Side-chain replacements in a minibinder against an AsnC/Lrp domain protein

A tyrosine near the end of a helix marked the site, its ring lying among aliphatic side chains with several aspartates nearby. It belonged to the target, a transcription regulator AsnC/Lrp ligand binding domain-containing protein from Burkholderiales. Nothing here was measured: both the structures and the effects on binding were computed.

Target sequence: MITPNKFISFDQSVLAKLPALQIDKKTIGIHDLYMTVSGEFENIDEFIYALDVLYILNEVNVDFDLRTVTYVD

Starting 72-residue minibinder: PKPEEERREEELKMADIELMLMLAQKLKELGFSPEKALKTLRVAKPKIFKAKNVEEAEEVYEKLKKEIEAMQ

Computed backbone of the complex, before any changes:
Amino acid sequence: MITPNKFISFDQSVLAKLPALQIDKKTIGIHDLYMTVSGEFENIDEFIYALDVLYILNEVNVDFDLRTVTYVD
Amino acid sequence: PKPEEERREEELKMADIELMLMLAQKLKELGFSPEKALKTLRVAKPKIFKAKNVEEAEEVYEKLKKEIEAMQ
């Protein structure tokens, strides 16, 4: 059976890319994170959504004064 | 394409990242469930992304923040 939509939806595409945000550092600047992983995302929209998902789910902490992301163990 | 215009686009991208995270912080502070928070962020994102510069994006963010607070 051929599905009507060959392409993965935006949400499914981004959720499949969440592992790309798991870098080999405990803490990283937000800008540095984007520059490091931008090649894994189609655009900044995908990156922002992925980061928001992790933040909302408490998988990362964000320090808004230092502009850093810290992974929660 | 001018170097200044390309630099403004980069600054706007960084602002978009930070503003979306700041909005997410506000939703967590207000006690939104993860599902409700993510749904709210999906609606907010295109409104912030339509801004032509950092100042406009910040204005949109502040408007959205006030609207969300009023919903409480």

The binder laid two helices across the target helix carrying that tyrosine, Y55. Binder helix 1 covered target I44, I48, L51 and Y55 and reached F64 and R67, while helix 2 met target D45, Y49, V53, I56 and D11. Each round was compared with the baseline, the best design up to that point, and only replacements that improved on it were carried forward.

1. K28W, in helix 1, made predicted affinity fall sharply. The lysine had rested against target Y55 and I56 while hydrogen bonding to the Y55 backbone and to N58. The variant could not be placed reliably, but a rigid indole probably could not reproduce that arrangement.

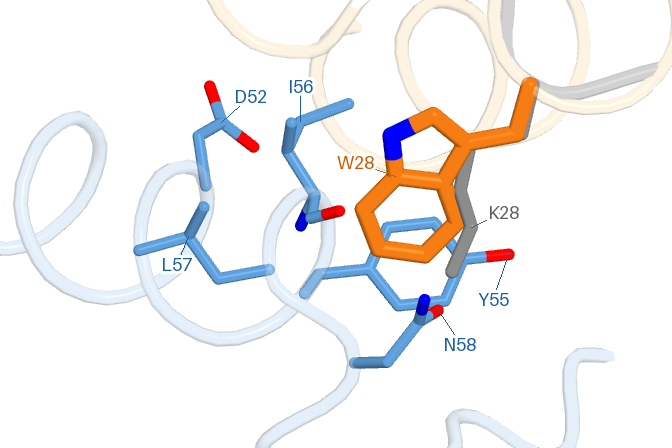
K28W overlaid on the baseline pose near target Y55, I56 and N58, with the old side chain gray, the new one orange and target residues blue. Here and below, any dashes link polar atoms that lie close in one sampled model; only those that persist from model to model count as bonds in the text.

2. M22I/K28T was far inferior by the score. Isoleucine kept the methionine's contact with target F64, whereas the short threonine only grazed Y55 and I56 and lost the lysine's hydrogen bonds. Binder L21 also lost target I30 and Y55. Position 28 was the likelier cause, though the pair did not isolate it.

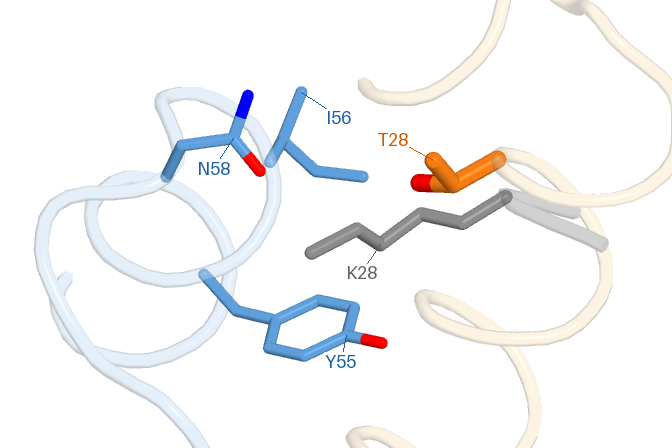
K28T beside target Y55, I56 and N58.

3. With D16Q/R42L, predicted affinity rose, and both replacements entered the baseline. Position 16 went from brushing target I48 to having no stable partner. In helix 2, leucine gave up the arginine's salt bridge to target D11, kept Y49 and added F10. A nonpolar side chain plausibly suited those rings, although removing D16's charge near an acidic target may also have helped.

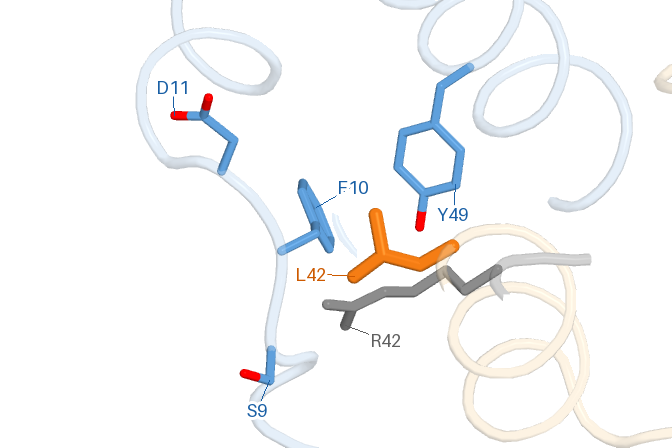
R42L with target F10, D11 and Y49.

4. L21S/K45Q brought a steep fall in predicted affinity. Binder L21 had sat among target I48, L51, V62 and F64, and binder K45 against target D45. No dependable pose emerged. A small polar serine would leave that hydrophobic pocket unfilled, which seemed the stronger explanation.

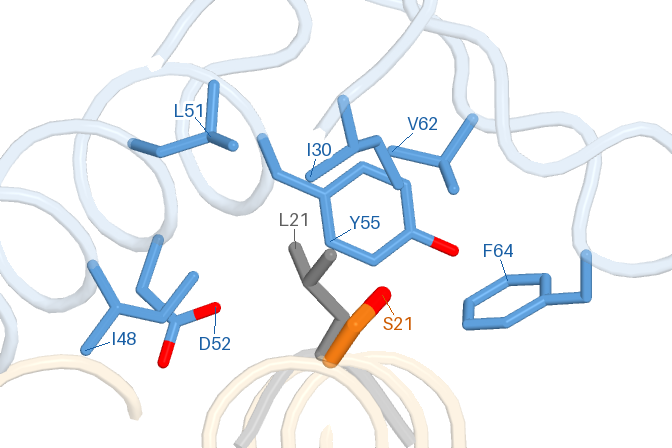
L21S overlaid on the baseline pose among target I48, L51, V62 and F64.

5. P34A/E35S left predicted affinity essentially unchanged. Both positions lay in helix 2 at the margin of the interface: residue 34 skimmed target I56 and L57 before and after, and residue 35 held no lasting contact either way.

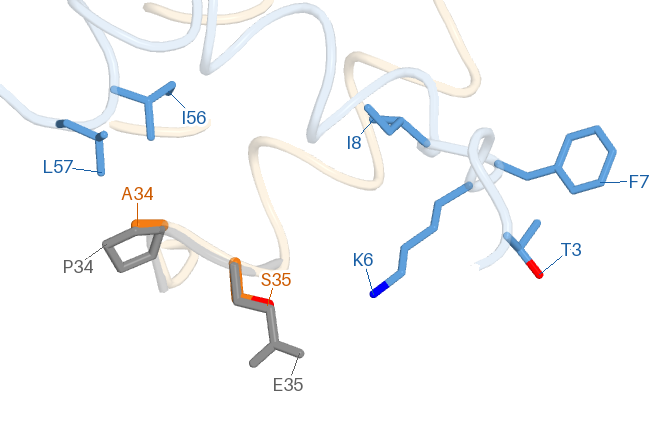
P34A/E35S with target I56, L57 and residues near the target's N terminus.

6. K28M proved far inferior by the score. Methionine still touched target I56 but lost the Y55 contact and the hydrogen bonds to Y55 and N58. Since it approximates lysine's length and flexibility, the result pointed to the terminal amine as the missing feature.

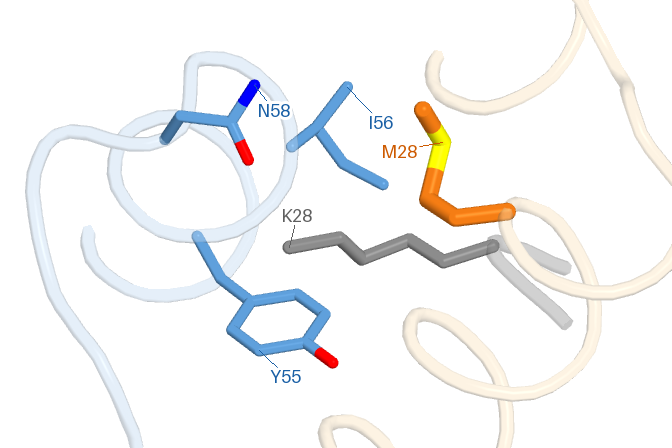
K28M beside target Y55, I56 and N58.

7. E18T/K45L scored about level with the baseline. Threonine in helix 1 surrendered the glutamate's salt bridge to target R67, while leucine in helix 2 kept target D45 and added F10. A loss and a gain may have cancelled.

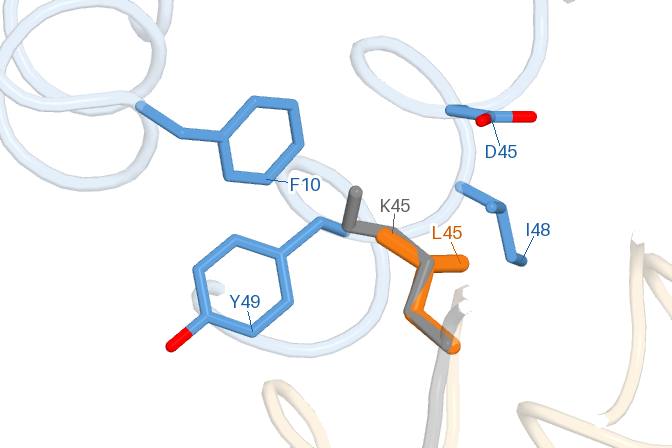
K45L with target F10, D45, I48 and Y49.

8. Q25R/E35S made no appreciable difference to predicted affinity. Arginine lay against target Y55 and F64 as glutamine had, presumably because both offer methylene groups to the rings. Binder residue 35 again had no steady partner.

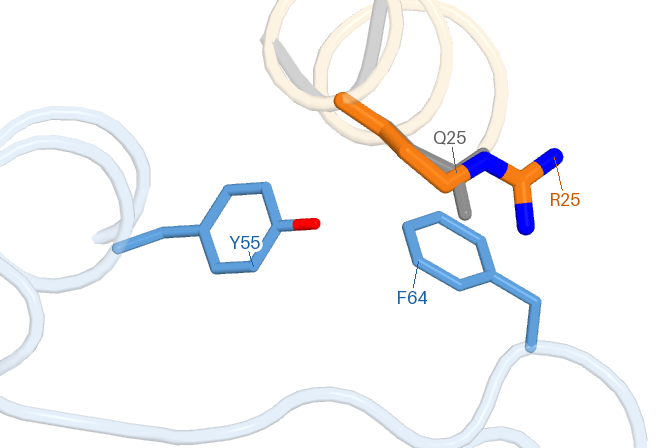
Q25R against target Y55 and F64.

9. After M14I/Q25R, predicted affinity held steady. Isoleucine made only glancing contact with target H31, where methionine had packed, and arginine again preserved the contacts with target Y55 and F64. Close packing on H31 appeared dispensable.

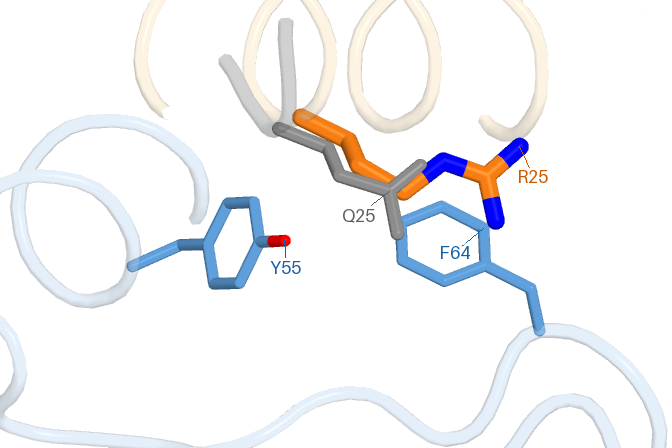
Q25R with the rings of target Y55 and F64.

10. E18W/L42V was inferior by the score. Tryptophan exchanged the salt bridge to target R67 for packing across I30, F64 and R67, while the shorter valine kept target Y49 but touched F7 in place of F10. Either could have been responsible; the broader contact at position 18 did not secure a better result.

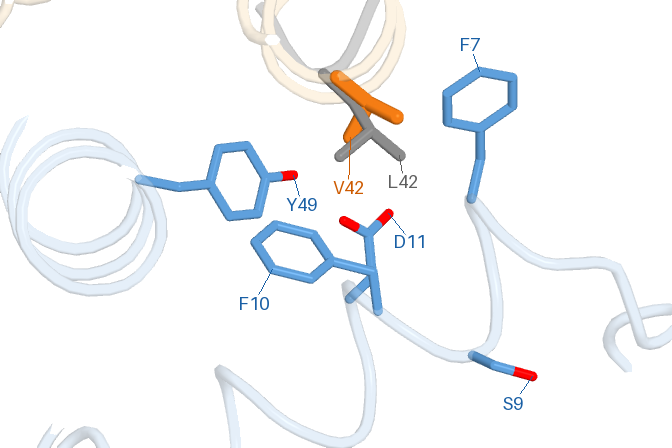
L42V near target F7, F10 and Y49.

11. With A24W, predicted affinity fell steeply. The alanine in helix 1 had fitted closely against target Y55 and I56. The binder now adopted a different pose, with tryptophan contacting target F10, Y49, V53 and I56 and hydrogen bonding to D52. The original arrangement apparently had no room for an indole.

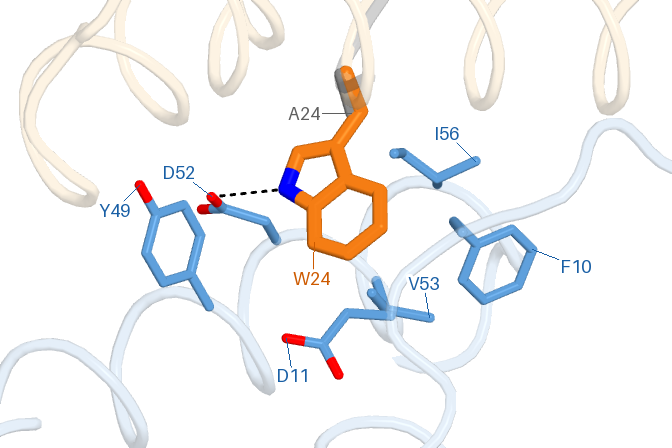
A24W near target F10, Y49, D52 and I56, with the old binder overlaid on the new pose.

12. F49M was superior by the score and joined the baseline. Methionine in helix 2 retained target D45 and I48 but let go of I44. Along helix 1, binder M14, I17 and L21 gained target I30, F47 and Y55, respectively, though L21 lost I48. The flexible side chain may have let the helices settle more favorably.

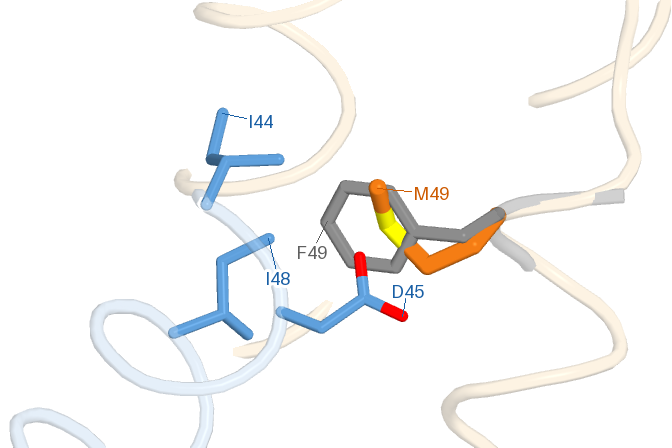
F49M beside target I44, D45 and I48.

13. L21Y/L41Y came out far inferior by the score. Binder L21 had occupied the pocket of target L51, Y55, V62 and F64, and binder L41 had lain against target D52 and I56. The variant had no trustworthy pose, so crowding by one or both phenol rings remained an inference.

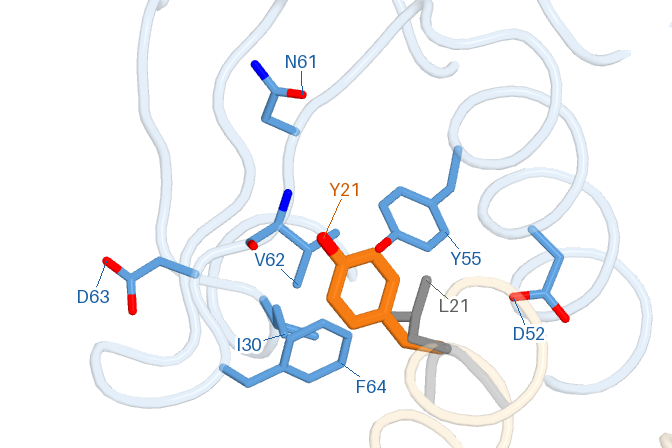
L21Y overlaid on the baseline pose near target Y55, V62 and F64.

14. For L38W/L42I, predicted affinity fell. Tryptophan kept target V53 and I56, added F10 and Y49, and hydrogen bonded to the S9 backbone. Isoleucine made a backbone hydrogen bond to target Y49 but lost leucine's packing on F10, D11 and Y49. Binder A24 and L41 also lost target I56, suggesting that the new shapes disturbed their neighbors' fit.

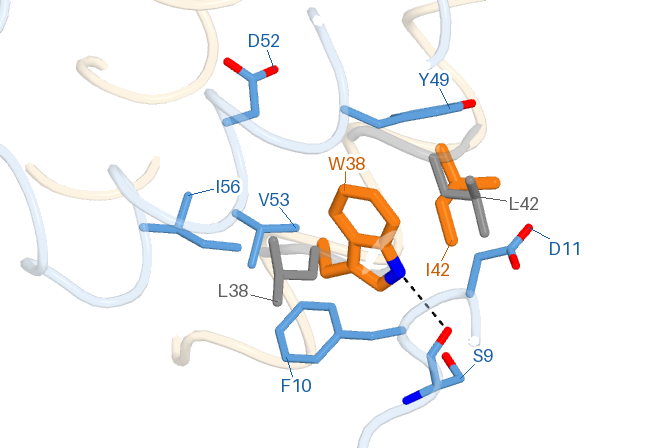
L38W/L42I with target S9, F10, Y49, V53 and I56.

15. Q25R alone was about equal to the baseline by the score. Contacts with target Y55 and F64 persisted, supporting the reading from rounds 8 and 9 that the added charge was tolerated without benefit.

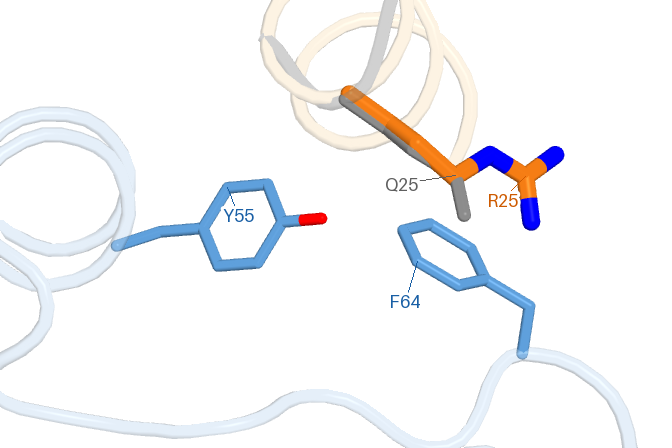
Q25R alongside target Y55 and F64.

16. K45Y left predicted affinity about where it was. In this baseline, lysine touched target F10 and Y49 and formed a salt bridge with D45. Tyrosine packed on F10 and D45, its ring perhaps compensating for the lost charge pair.

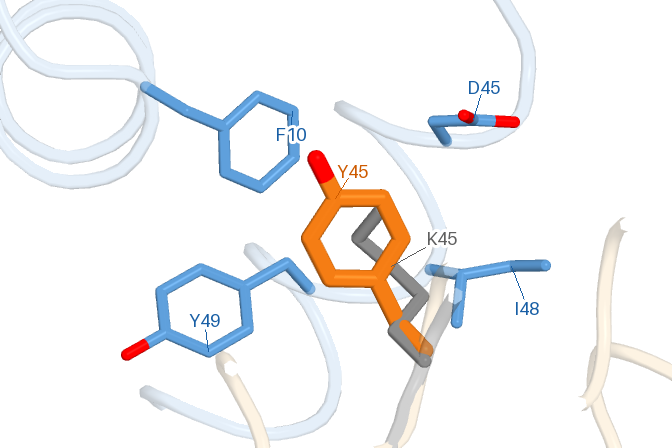
K45Y near target F10, D45 and Y49.

17. E18I/K45L raised predicted affinity, and the pair was carried forward. Both replacements removed salt bridges, yet isoleucine still lay against target R67, and leucine kept target F10 and D45 while trading Y49 for I48. Nonpolar packing seemed to repay the loss. Threonine had scarcely reached R67 in round 7, which might explain the different outcome, but that round also preceded F49M.

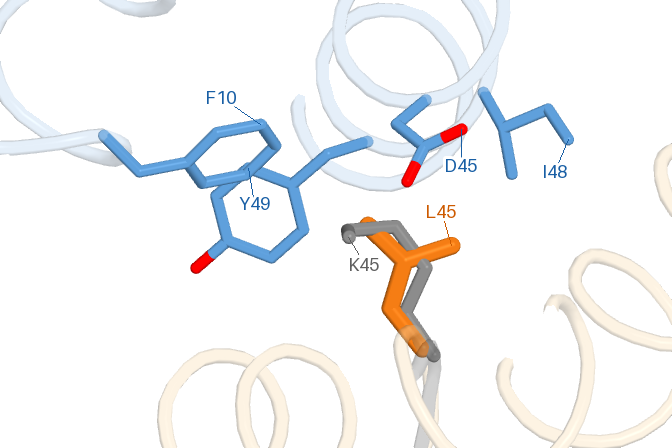
K45L among target F10, D45, I48 and Y49.

18. M22E/L42V produced no clear change in predicted affinity. Glutamate maintained the contact with target F64, and valine held target F10 and Y49 while losing D11. Valine was thus tolerable here, hinting that the fall in round 10 involved E18W or the different baseline.

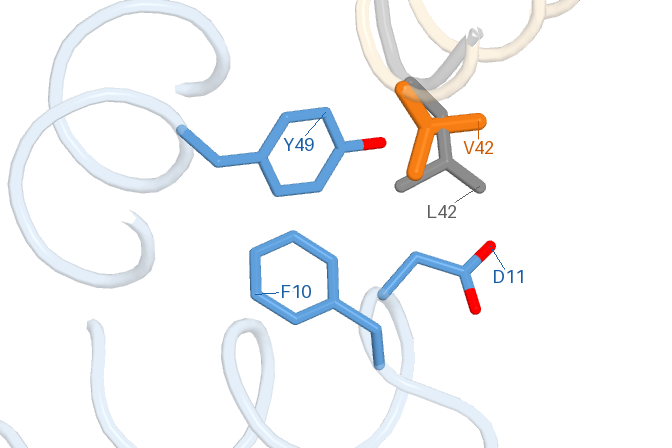
L42V with target F10, D11 and Y49.

19. M22V/M49Y roughly matched the baseline by the score. Valine also reached target F64, while tyrosine kept target D45 and exchanged I48 for I44. The contacts did not explain why a ring at binder position 49 was acceptable here when removing one had helped earlier.

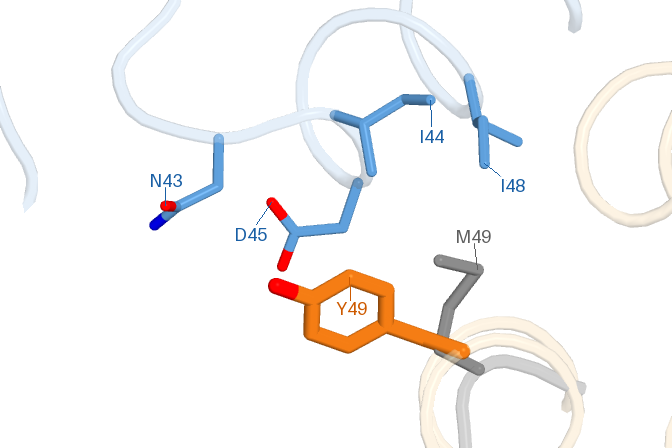
M49Y beside target I44, D45 and I48.

The best design came from round 17 and carried D16Q/E18I/R42L/K45L/F49M. It was far superior to the start by the score, and its interface was predicted with confidence.

Final sequence: PKPEEERREEELKMAQIILMLMLAQKLKELGFSPEKALKTLLVALPKIMKAKNVEEAEEVYEKLKKEIEAMQ

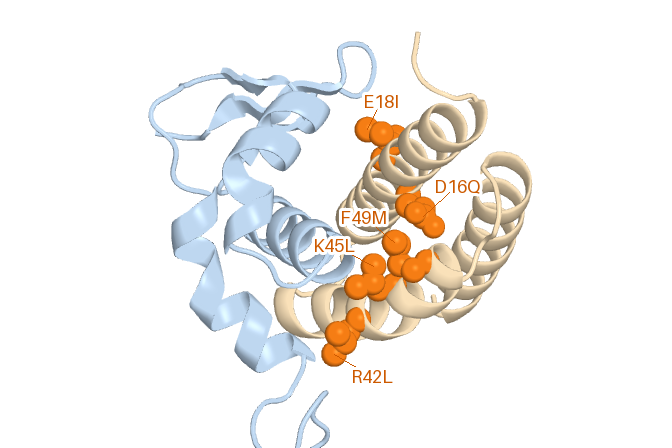
The final complex, with the target pale blue, the binder pale orange and side chains that differ from the start as orange spheres.

On binder helix 1, the predictions favored lysine at 28, hydrogen bonding to the target's Y55 backbone and N58, a small alanine at 24 against Y55 and I56, and leucine at 21 in the pocket of target L51, Y55, V62 and F64. On helix 2, they favored keeping leucines at 38 and 41 over target I56, with medium-sized nonpolar side chains at 42, 45 and 49 facing target F10, Y49 and I48. Isoleucine at 18 did well together with leucine at 45, and the salt bridges at 18, 42 and 45 were expendable. Binder positions 14, 22, 25, 34 and 35 tolerated some variation. The predictions argued against losing the amine at 28 or adding bulk at 24 and, on the evidence of paired replacements only, against serine or tyrosine at 21 and large aromatics at 18, 38 or 41.